# Substitutions in a minibinder against a Mesorhizobium NUDIX hydrolase

The target, a NUDIX hydrolase from Mesorhizobium: MSPAIWRSKRFLGLKTDRGRLLLFYYLTCRHQNSSGAYRLPEGYAVADLGWPLDEYRAGRSELLGAGMIHYDDETEEIYVSGWFKACPPMNDKHAAGTMSRISEIESDALREVVELEFTAVNKTRLVDQIKRRGPGNAHFDANGFDANH

The starting design, a 94-residue minibinder: SERKKRRLFELALNQLIVLMGLALNGPDNPDFDPDAFERFLRARNPEFFREIDRLADAGRYREALAAFLRRFEGFFRYFGFSESYRQDLLDLFD

The predicted pose of the binder on its target:
Amino acid sequence: MSPAIWRSKRFLGLKTDRGRLLLFYYLTCRHQNSSGAYRLPEGYAVADLGWPLDEYRAGRSELLGAGMIHYDDETEEIYVSGWFKACPPMNDKHAAGTMSRISEIESDALREVVELEFTAVNKTRLVDQIKRRGPGNAHFDANGFDANH
Amino acid sequence: SERKKRRLFELALNQLIVLMGLALNGPDNPDFDPDAFERFLRARNPEFFREIDRLADAGRYREALAAFLRRFEGFFRYFGFSESYRQDLLDLFD
């Protein structure tokens, strides 16, 4: 996990140590994966943290209001905003595996957010490949592609 | 599951189409519009994309992705797009 998330404007704007600790818990939760999104029932969270349920819900509401997380109460899935800036896809295989994880997200709303954030970061990695390689000597057949763009 | 495979195919195809548009329009072009590029690509290859859609609707996602990669292989080779990434994407459907 990248240390840069601890210096973000949104993190520094959190009002309570509870919100900051809860964000750290979500980032390091054993259910976490490369997509940044996972199922976390309230019962699991309160048991791990040792917090009363009302304190947990208050902390979660603080993070939601700060734009630090997305949460779907029907699927019980959570996503930490900005995950891919902190934990970007490292290579082709890691990116492909992350796409597989994204496809497992049940919440349509969360999956859409994760796909958007993943695409924004993954294109940077792929752009670097284009810049490093440039056009090769391979013959490009115009019959195989319309080159109008 | 079938829903997971469909979601994965749509994401992989979108990533490849965006990459093609970035390669053609310049990777740092702030005016690049990926939705406009996808519409353009589909309009210029209507019979091909109908076949891709048919394969995907039949649950034949690996075949659809392989057909897409084969159709634009010259483009990917010309711009030096990673063969290992293309294979990694196909392997998701094994």

The site is mostly helical. The binder's first helix lies along target residues from Met99 to Ile130, a mix of hydrophobic, polar and charged side chains. Its fourth helix meets the target's Phe140 and Phe145, and its fifth reaches the target's Asp92 and Lys93.

All structures and binding outcomes here are computed, not measured. Each round alters the current lead, the best design so far.

## Round 1: Lys4Met

Lys4, in the binder's first helix, rests against target Ser103 and forms a salt bridge with Glu104. In predicted binding, the Lys4Met variant underperforms the current lead. It cannot be placed reliably on the target, so its contacts are unknown. Methionine is long but uncharged, and the missing charge is a likely cause.

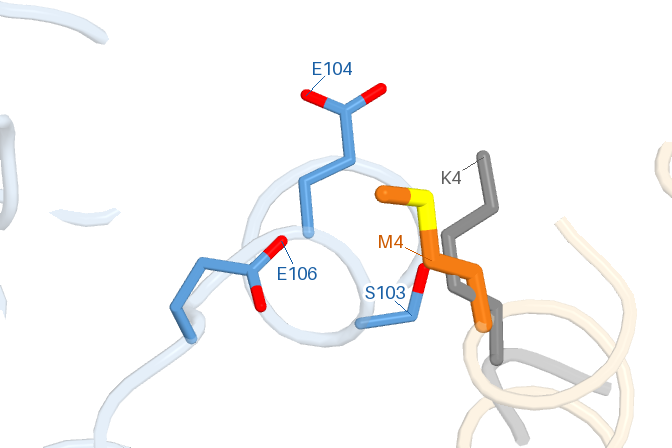
Lys4Met, with the old side chain in gray, the new one in orange, and target Ser103, Glu104 and Glu106 in blue. Each close-up shows one of several predicted models, with close polar atoms joined by dashes; the description keeps to bonds found in a majority of the models.

## Round 2: Arg7Asp, Asp28Glu and Asp88Trp

First-helix Arg7 hydrogen-bonds to the target backbone at Ser103 and Ile105 and pairs with Glu106. The binder's loop residue Asp28 and fifth-helix Asp88 form salt bridges with target Lys131 and Lys93, respectively. What these substitutions do to predicted binding is weaken it. No dependable complex emerges. Aspartate at position 7 may repel Glu106, and tryptophan cannot form a salt bridge, but the effects are inseparable.

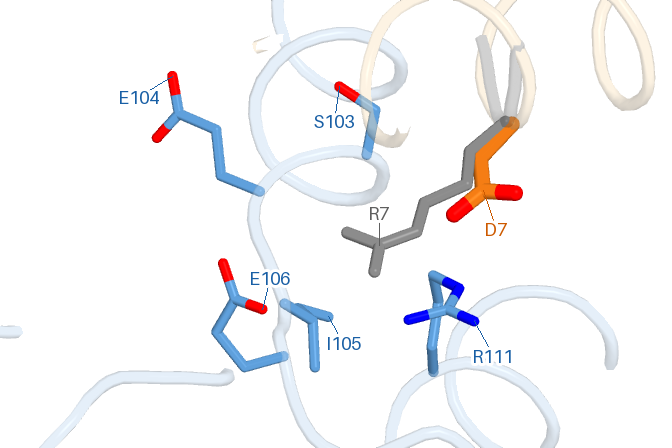
Arg7Asp, laid onto the earlier design's pose, with target Ser103, Ile105, Glu106 and Arg111.

## Round 3: Phe40Arg, Phe79Tyr and Phe81Val

The binder's second-helix Phe40 has no stable target contact. Fourth-helix Phe79 grazes target Arg133 and Gly134, while loop residue Phe81 brushes target Leu126 and Gln129. The variant gains a great deal of predicted affinity and becomes the current lead.

Arg40 now meets target Asn143, Tyr79 lies against Arg133, and Val81 just reaches Gln129. Binder Gln15 picks up target Phe118, although some contacts with Phe145 disappear. Replacing large hydrophobic rings that did little at the interface may help, but no one substitution can take the credit.

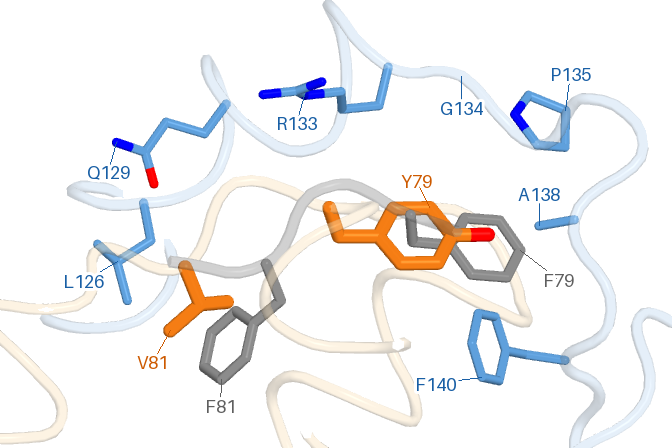
Phe79Tyr and Phe81Val, with target Leu126, Gln129, Arg133 and Phe140.

## Round 4: Ala23Ile

Ala23, late in the binder's first helix, contacts target Ile130. Ala23Ile leaves the design a stronger predicted binder and is carried forward. Isoleucine meets the same partner, while binder Met20 and Leu24 regain target Phe145 and binder Leu22 reaches target Val127. The larger hydrophobic side chain probably fills the space better and steadies its neighbours.

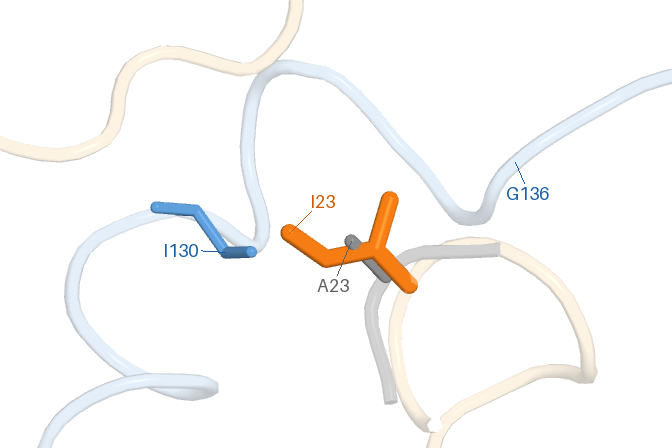
Ala23Ile, with target Ile130 and Gly136.

## Round 5: Ile23Met, Arg70Leu and Gly74Met

Binder Ile23 sits against target Ile130; Arg70 and Gly74, in the binder's fourth helix, have no consistent target partners. The variant's modelled binding parallels that of the current lead, which stays. Met23 keeps Ile130, Met74 reaches target Phe140, and the second helix adds contacts with target Asp146 and His149, but binder Leu22 loses Val127. New contacts need not add up to an improvement.

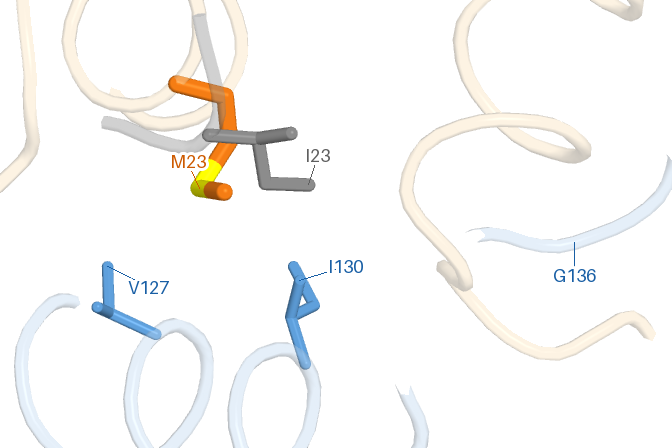
Ile23Met, with target Val127, Ile130 and Gly136.

## Round 6: Arg71Phe, Tyr79Phe and Gly80Arg

In the current lead's fourth helix, Arg71 skims target Phe145, Asp146 and Asn148, and Tyr79 now rests on Phe140. Loop residue Gly80 grazes target Ile130 and Arg133. Together, the substitutions are predicted to weaken binding. Phe71 finds no lasting partner, Phe79 keeps Phe140, and Arg80 hydrogen-bonds to Arg133. These contacts do not explain the decline.

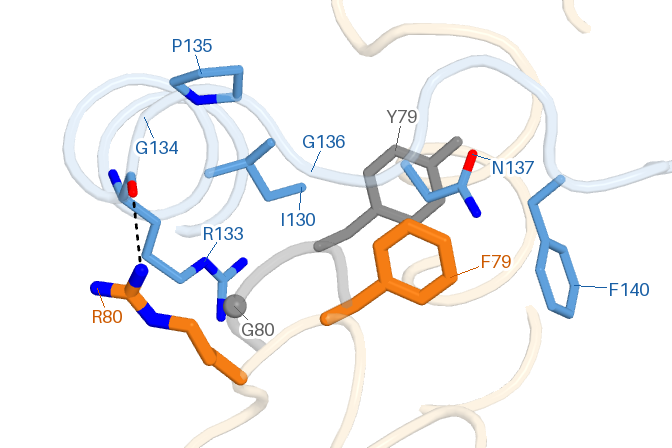
Tyr79Phe and Gly80Arg, with target Ile130, Arg133 and Phe140.

## Round 7: Gln15Ser

Gln15, midway along the binder's first helix, nestles against target Met99, Phe118 and Thr119 and hydrogen-bonds to Thr119 and Asn122. The Gln15Ser variant loses much of its predicted affinity. Serine retains only a glancing contact with Met99. Its hydroxyl can form hydrogen bonds, but the side chain seems too short to reach these partners.

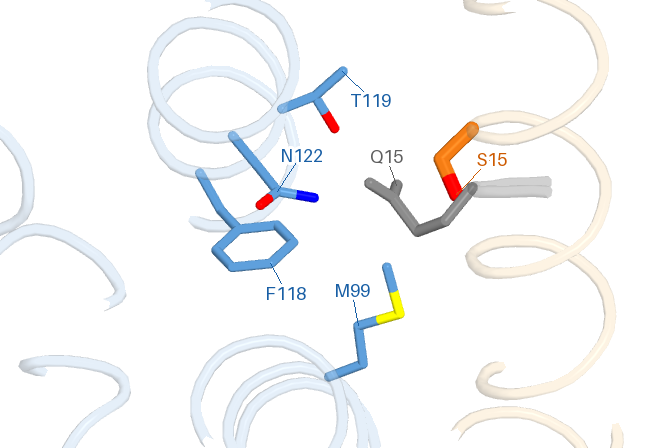
Gln15Ser, with target Met99, Phe118, Thr119 and Asn122.

## Round 8: Phe75Met and Leu89Tyr

Fourth-helix Phe75 contacts target Phe145, and fifth-helix Leu89 contacts target Ala96 and Met99. The pair of substitutions leaves a far weaker binder in the prediction. Met75 meets target Phe140 instead, and Tyr89 keeps only Met99. Binder Gln15 and Tyr85 also lose their packing against target Thr119 and Leu126, respectively. Either the lost aromatic pairing or the bulkier tyrosine could disturb the wider fit.

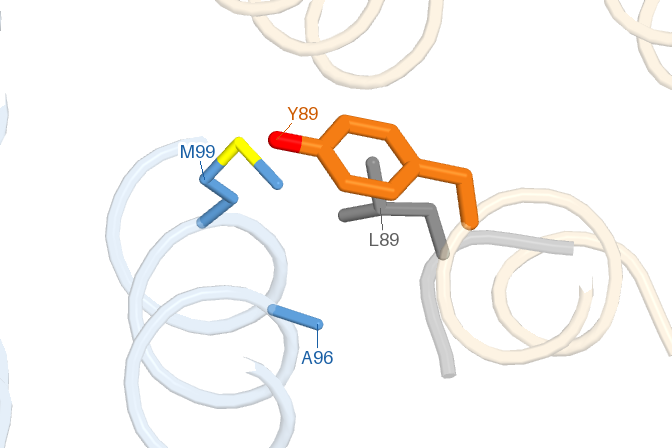
Leu89Tyr, with target Ala96 and Met99.

## Round 9: Lys4Asn and Arg70Asn

In the current lead, Lys4 lies against target Glu104, and Arg70 has no stable target contact. The variant's computed binding falls far short of the current lead's. Asn4 only brushes target Ser103 and Glu104, and Asn70 remains unengaged, though binder Ser82 regains a hydrogen bond to target Asp92. Given round 1, losing lysine's charge is the likelier cause, but Arg70Asn may contribute.

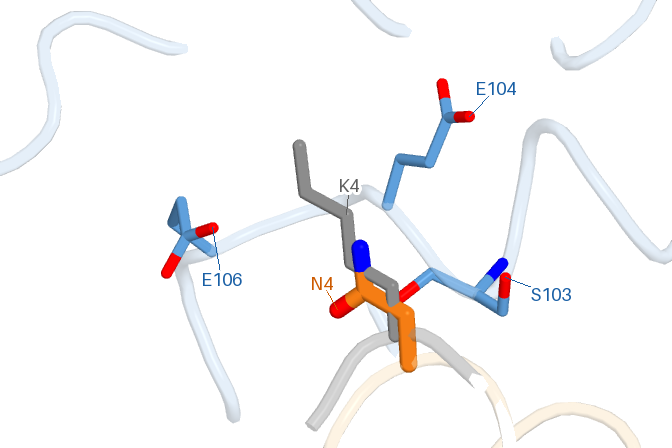
Lys4Asn, with target Ser103, Glu104 and Glu106.

## Round 10: Val18Ser and Tyr79Phe

First-helix Val18 lightly touches target Lys123, and binder Tyr79 rests on target Phe140. The expected effect of these substitutions is to weaken binding. Yet Ser18 hydrogen-bonds to Lys123, Phe79 keeps Phe140, and binder Arg44 and Asn45 reach target Gly144, so the contacts offer no explanation. Tyr79Phe also appears in round 6, which hints that the hydroxyl matters, although it is never tested alone.

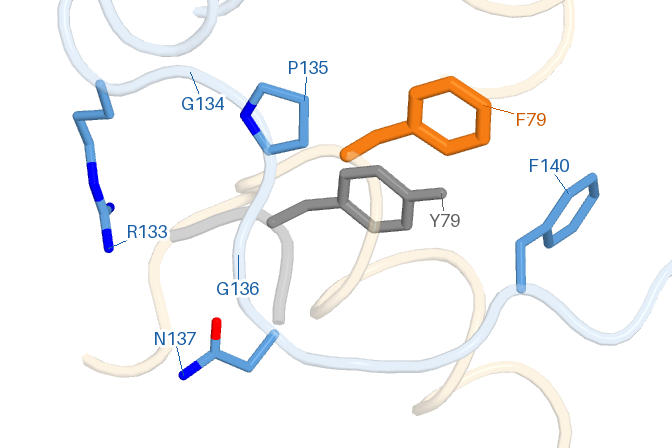
Tyr79Phe, with target Arg133, Pro135 and Phe140.

## Round 11: Arg44Gln

Second-helix Arg44 pairs with target Asp146 in the starting design but has no persistent target partner in the current lead. The Arg44Gln variant is predicted to lose affinity. Glutamine has no such partner either, so direct contacts cannot account for the result. Longer-range attraction from arginine's charge is one possibility.

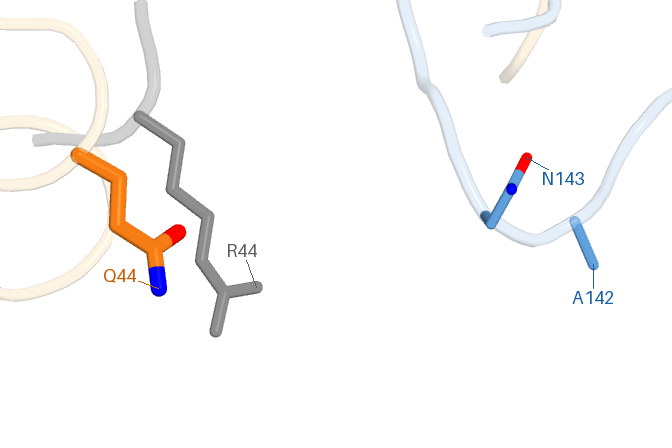
Arg44Gln, with target Ala142 and Asn143.

## Round 12: Arg3Tyr

Arg3, near the start of the binder's first helix, forms a salt bridge with target Glu106. Arg3Tyr leaves the design a weaker binder as modelled. Tyrosine merely skims target Asp108 and Arg111, and binder Lys4 takes up the bridge to Glu106. That apparently fails to compensate, suggesting that this acidic patch favors several positive side chains.

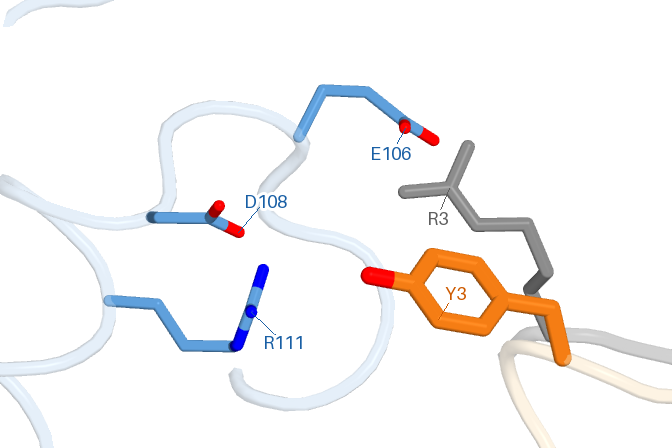
Arg3Tyr, with target Glu106, Asp108 and Arg111.

## Round 13: Gln15Asn and Leu22Asp

Binder Gln15 hydrogen-bonds to target Thr119 and Asn122, while Leu22, further along the same helix, leans on target Lys123 and Val127. In predicted binding, the variant outperforms the current lead and replaces it.

Asn15 preserves glutamine's hydrogen bonds and packing, and Asp22 forms a salt bridge with Lys123. Binder Lys4 recovers its bridge to target Glu104, and binder Val18 meets Thr119. The shorter amide may let the helix settle closer, and the new charge pair may help, but neither is isolated.

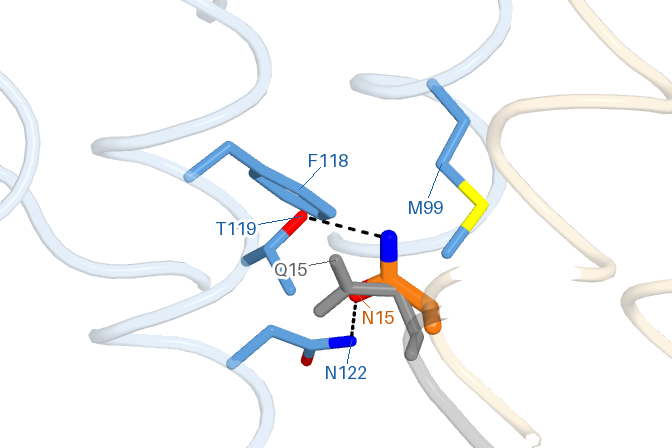
Gln15Asn, with target Met99, Phe118, Thr119 and Asn122.

## Round 14: Arg7Phe and Ala12Lys

Binder Arg7 still holds the target backbone at Ser103 and Ile105 and pairs with Glu106. Ala12, in the same binder helix, grazes target Met99. What these substitutions do to computed binding is weaken it sharply, and the variant has no trustworthy placement. Phenylalanine cannot supply arginine's polar bonds, a plausible cause consistent with round 2, though lysine beside the hydrophobic Met99 could also hurt.

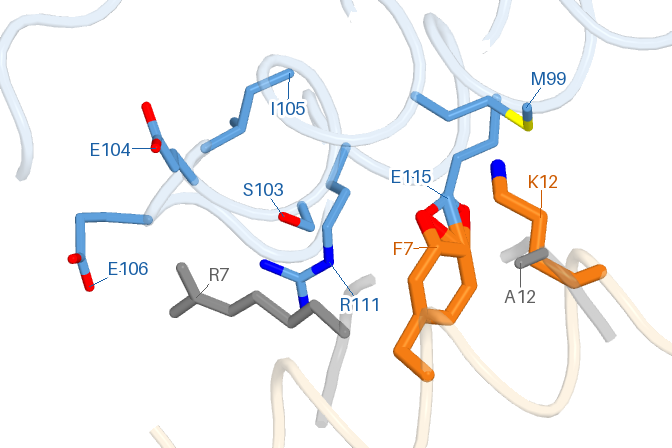
Arg7Phe and Ala12Lys, with target Met99, Ser103, Ile105 and Glu106.

## Round 15: Arg71Lys and Gly80Arg

Binder Arg71 now just reaches target His149, and the backbone of binder Gly80 hydrogen-bonds to target Arg133. The variant roughly keeps its predicted affinity, and the current lead stays. Lys71 has no regular partner, while Arg80 trades the hydrogen bond for packing against Arg133 and Gly136. Binder Phe37 and Tyr78 gain contacts with target Phe145 and Gly136, respectively. Gains and losses may cancel.

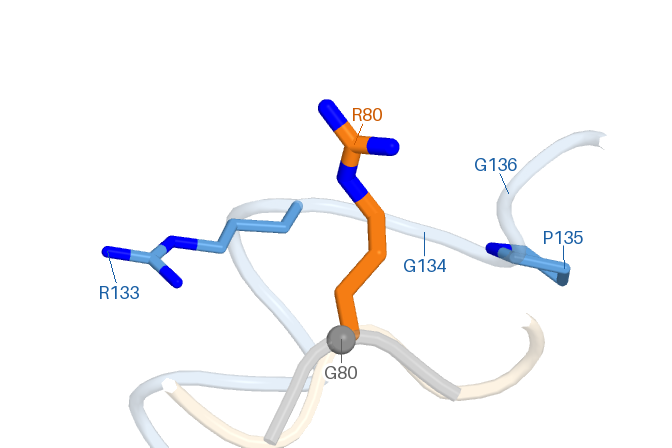
Gly80Arg, with target Arg133 through Gly136.

## Round 16: Asn15Leu and Tyr85Asn

Binder Asn15 hydrogen-bonds to target Thr119 and Asn122. Fifth-helix Tyr85 also bonds to Asn122 and lies against target Asp92 and Leu126. These substitutions leave a much weaker predicted binder. Leu15 touches target Met99 and Lys123, Asn85 keeps only Asp92, and binder Asp88 loses its packing against target Lys93. Losing the hydrogen bonds around Asn122 probably matters, though either substitution could dominate.

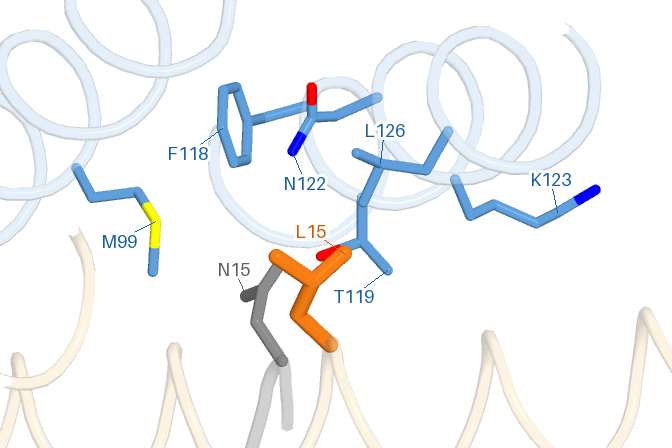
Asn15Leu, with target Met99, Thr119, Asn122 and Lys123.

## Round 17: Leu8Pro, Leu19Phe and Ser82Asp

First-helix Leu8 and Leu19 contact target Met99 and Leu126, respectively, and loop residue Ser82 hydrogen-bonds to target Asp92. The variant's modelled binding lags far behind the current lead's.

The binder shifts, with Pro8 meeting target Ser103 and Lys4 losing Ser103 and Glu104. Phe19 spans target Leu126, Val127 and Ile130, while Asp82 pairs with target Arg133 but sits near the like-charged Asp92. Proline may distort the helix, although repulsion or added bulk could share the blame.

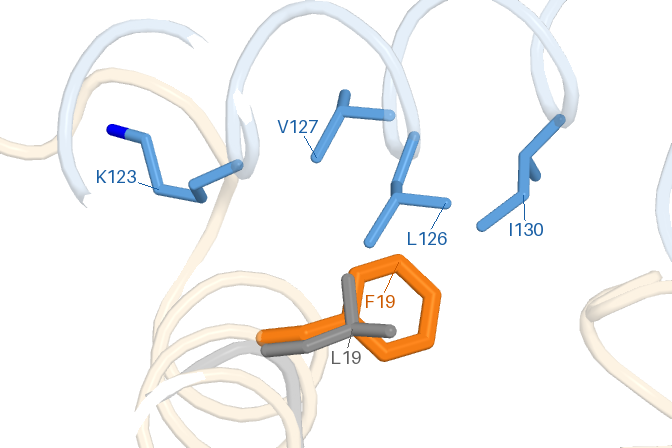
Leu19Phe, with target Lys123, Leu126, Val127 and Ile130.

## The final design

The best design overall is the round 13 variant: SERKKRRLFELALNNLIVLMGDILNGPDNPDFDPDAFERRLRARNPEFFREIDRLADAGRYREALAAFLRRFEGFFRYYGVSESYRQDLLDLFD

It carries Gln15Asn, Leu22Asp, Ala23Ile, Phe40Arg, Phe79Tyr and Phe81Val. It is predicted to bind far better than the start, and its interface is modelled with confidence.

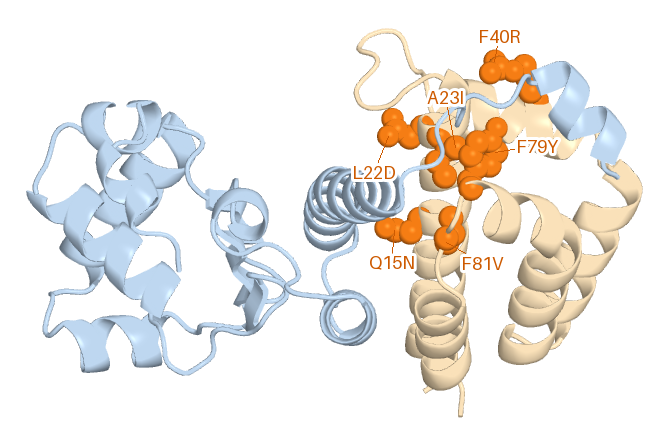
The final complex, with the target in pale blue, the binder in pale orange, and side chains that differ from the start as orange spheres.

## What this target wants from a binder

The predictions favor positive side chains at binder positions 3, 4 and 7, facing target Glu104 and Glu106. At the centre, they favor an amide, asparagine or glutamine, at position 15 to bond with target Thr119 and Asn122, with binder Tyr85 sharing Asn122. Aspartates at 22 and 88 complement target Lys123 and Lys93, though neither is tested alone.

Hydrophobic packing surrounds these polar contacts. The favored design places isoleucine at 23 against target Ile130, leucines at 8, 11 and 89 around Met99, and leucine at 19 against Leu126. Binder Phe72, Phe75, Tyr78 and Tyr79 cover the target's Phe145 and Phe140.

The clearest things to avoid are removing the positive charge at 3, 4 or 44 and shortening position 15 to serine. Combined substitutions also argue, less directly, against proline at 8, leucine at 15, and replacing Arg7, Phe75, Tyr79, Tyr85 or Leu89.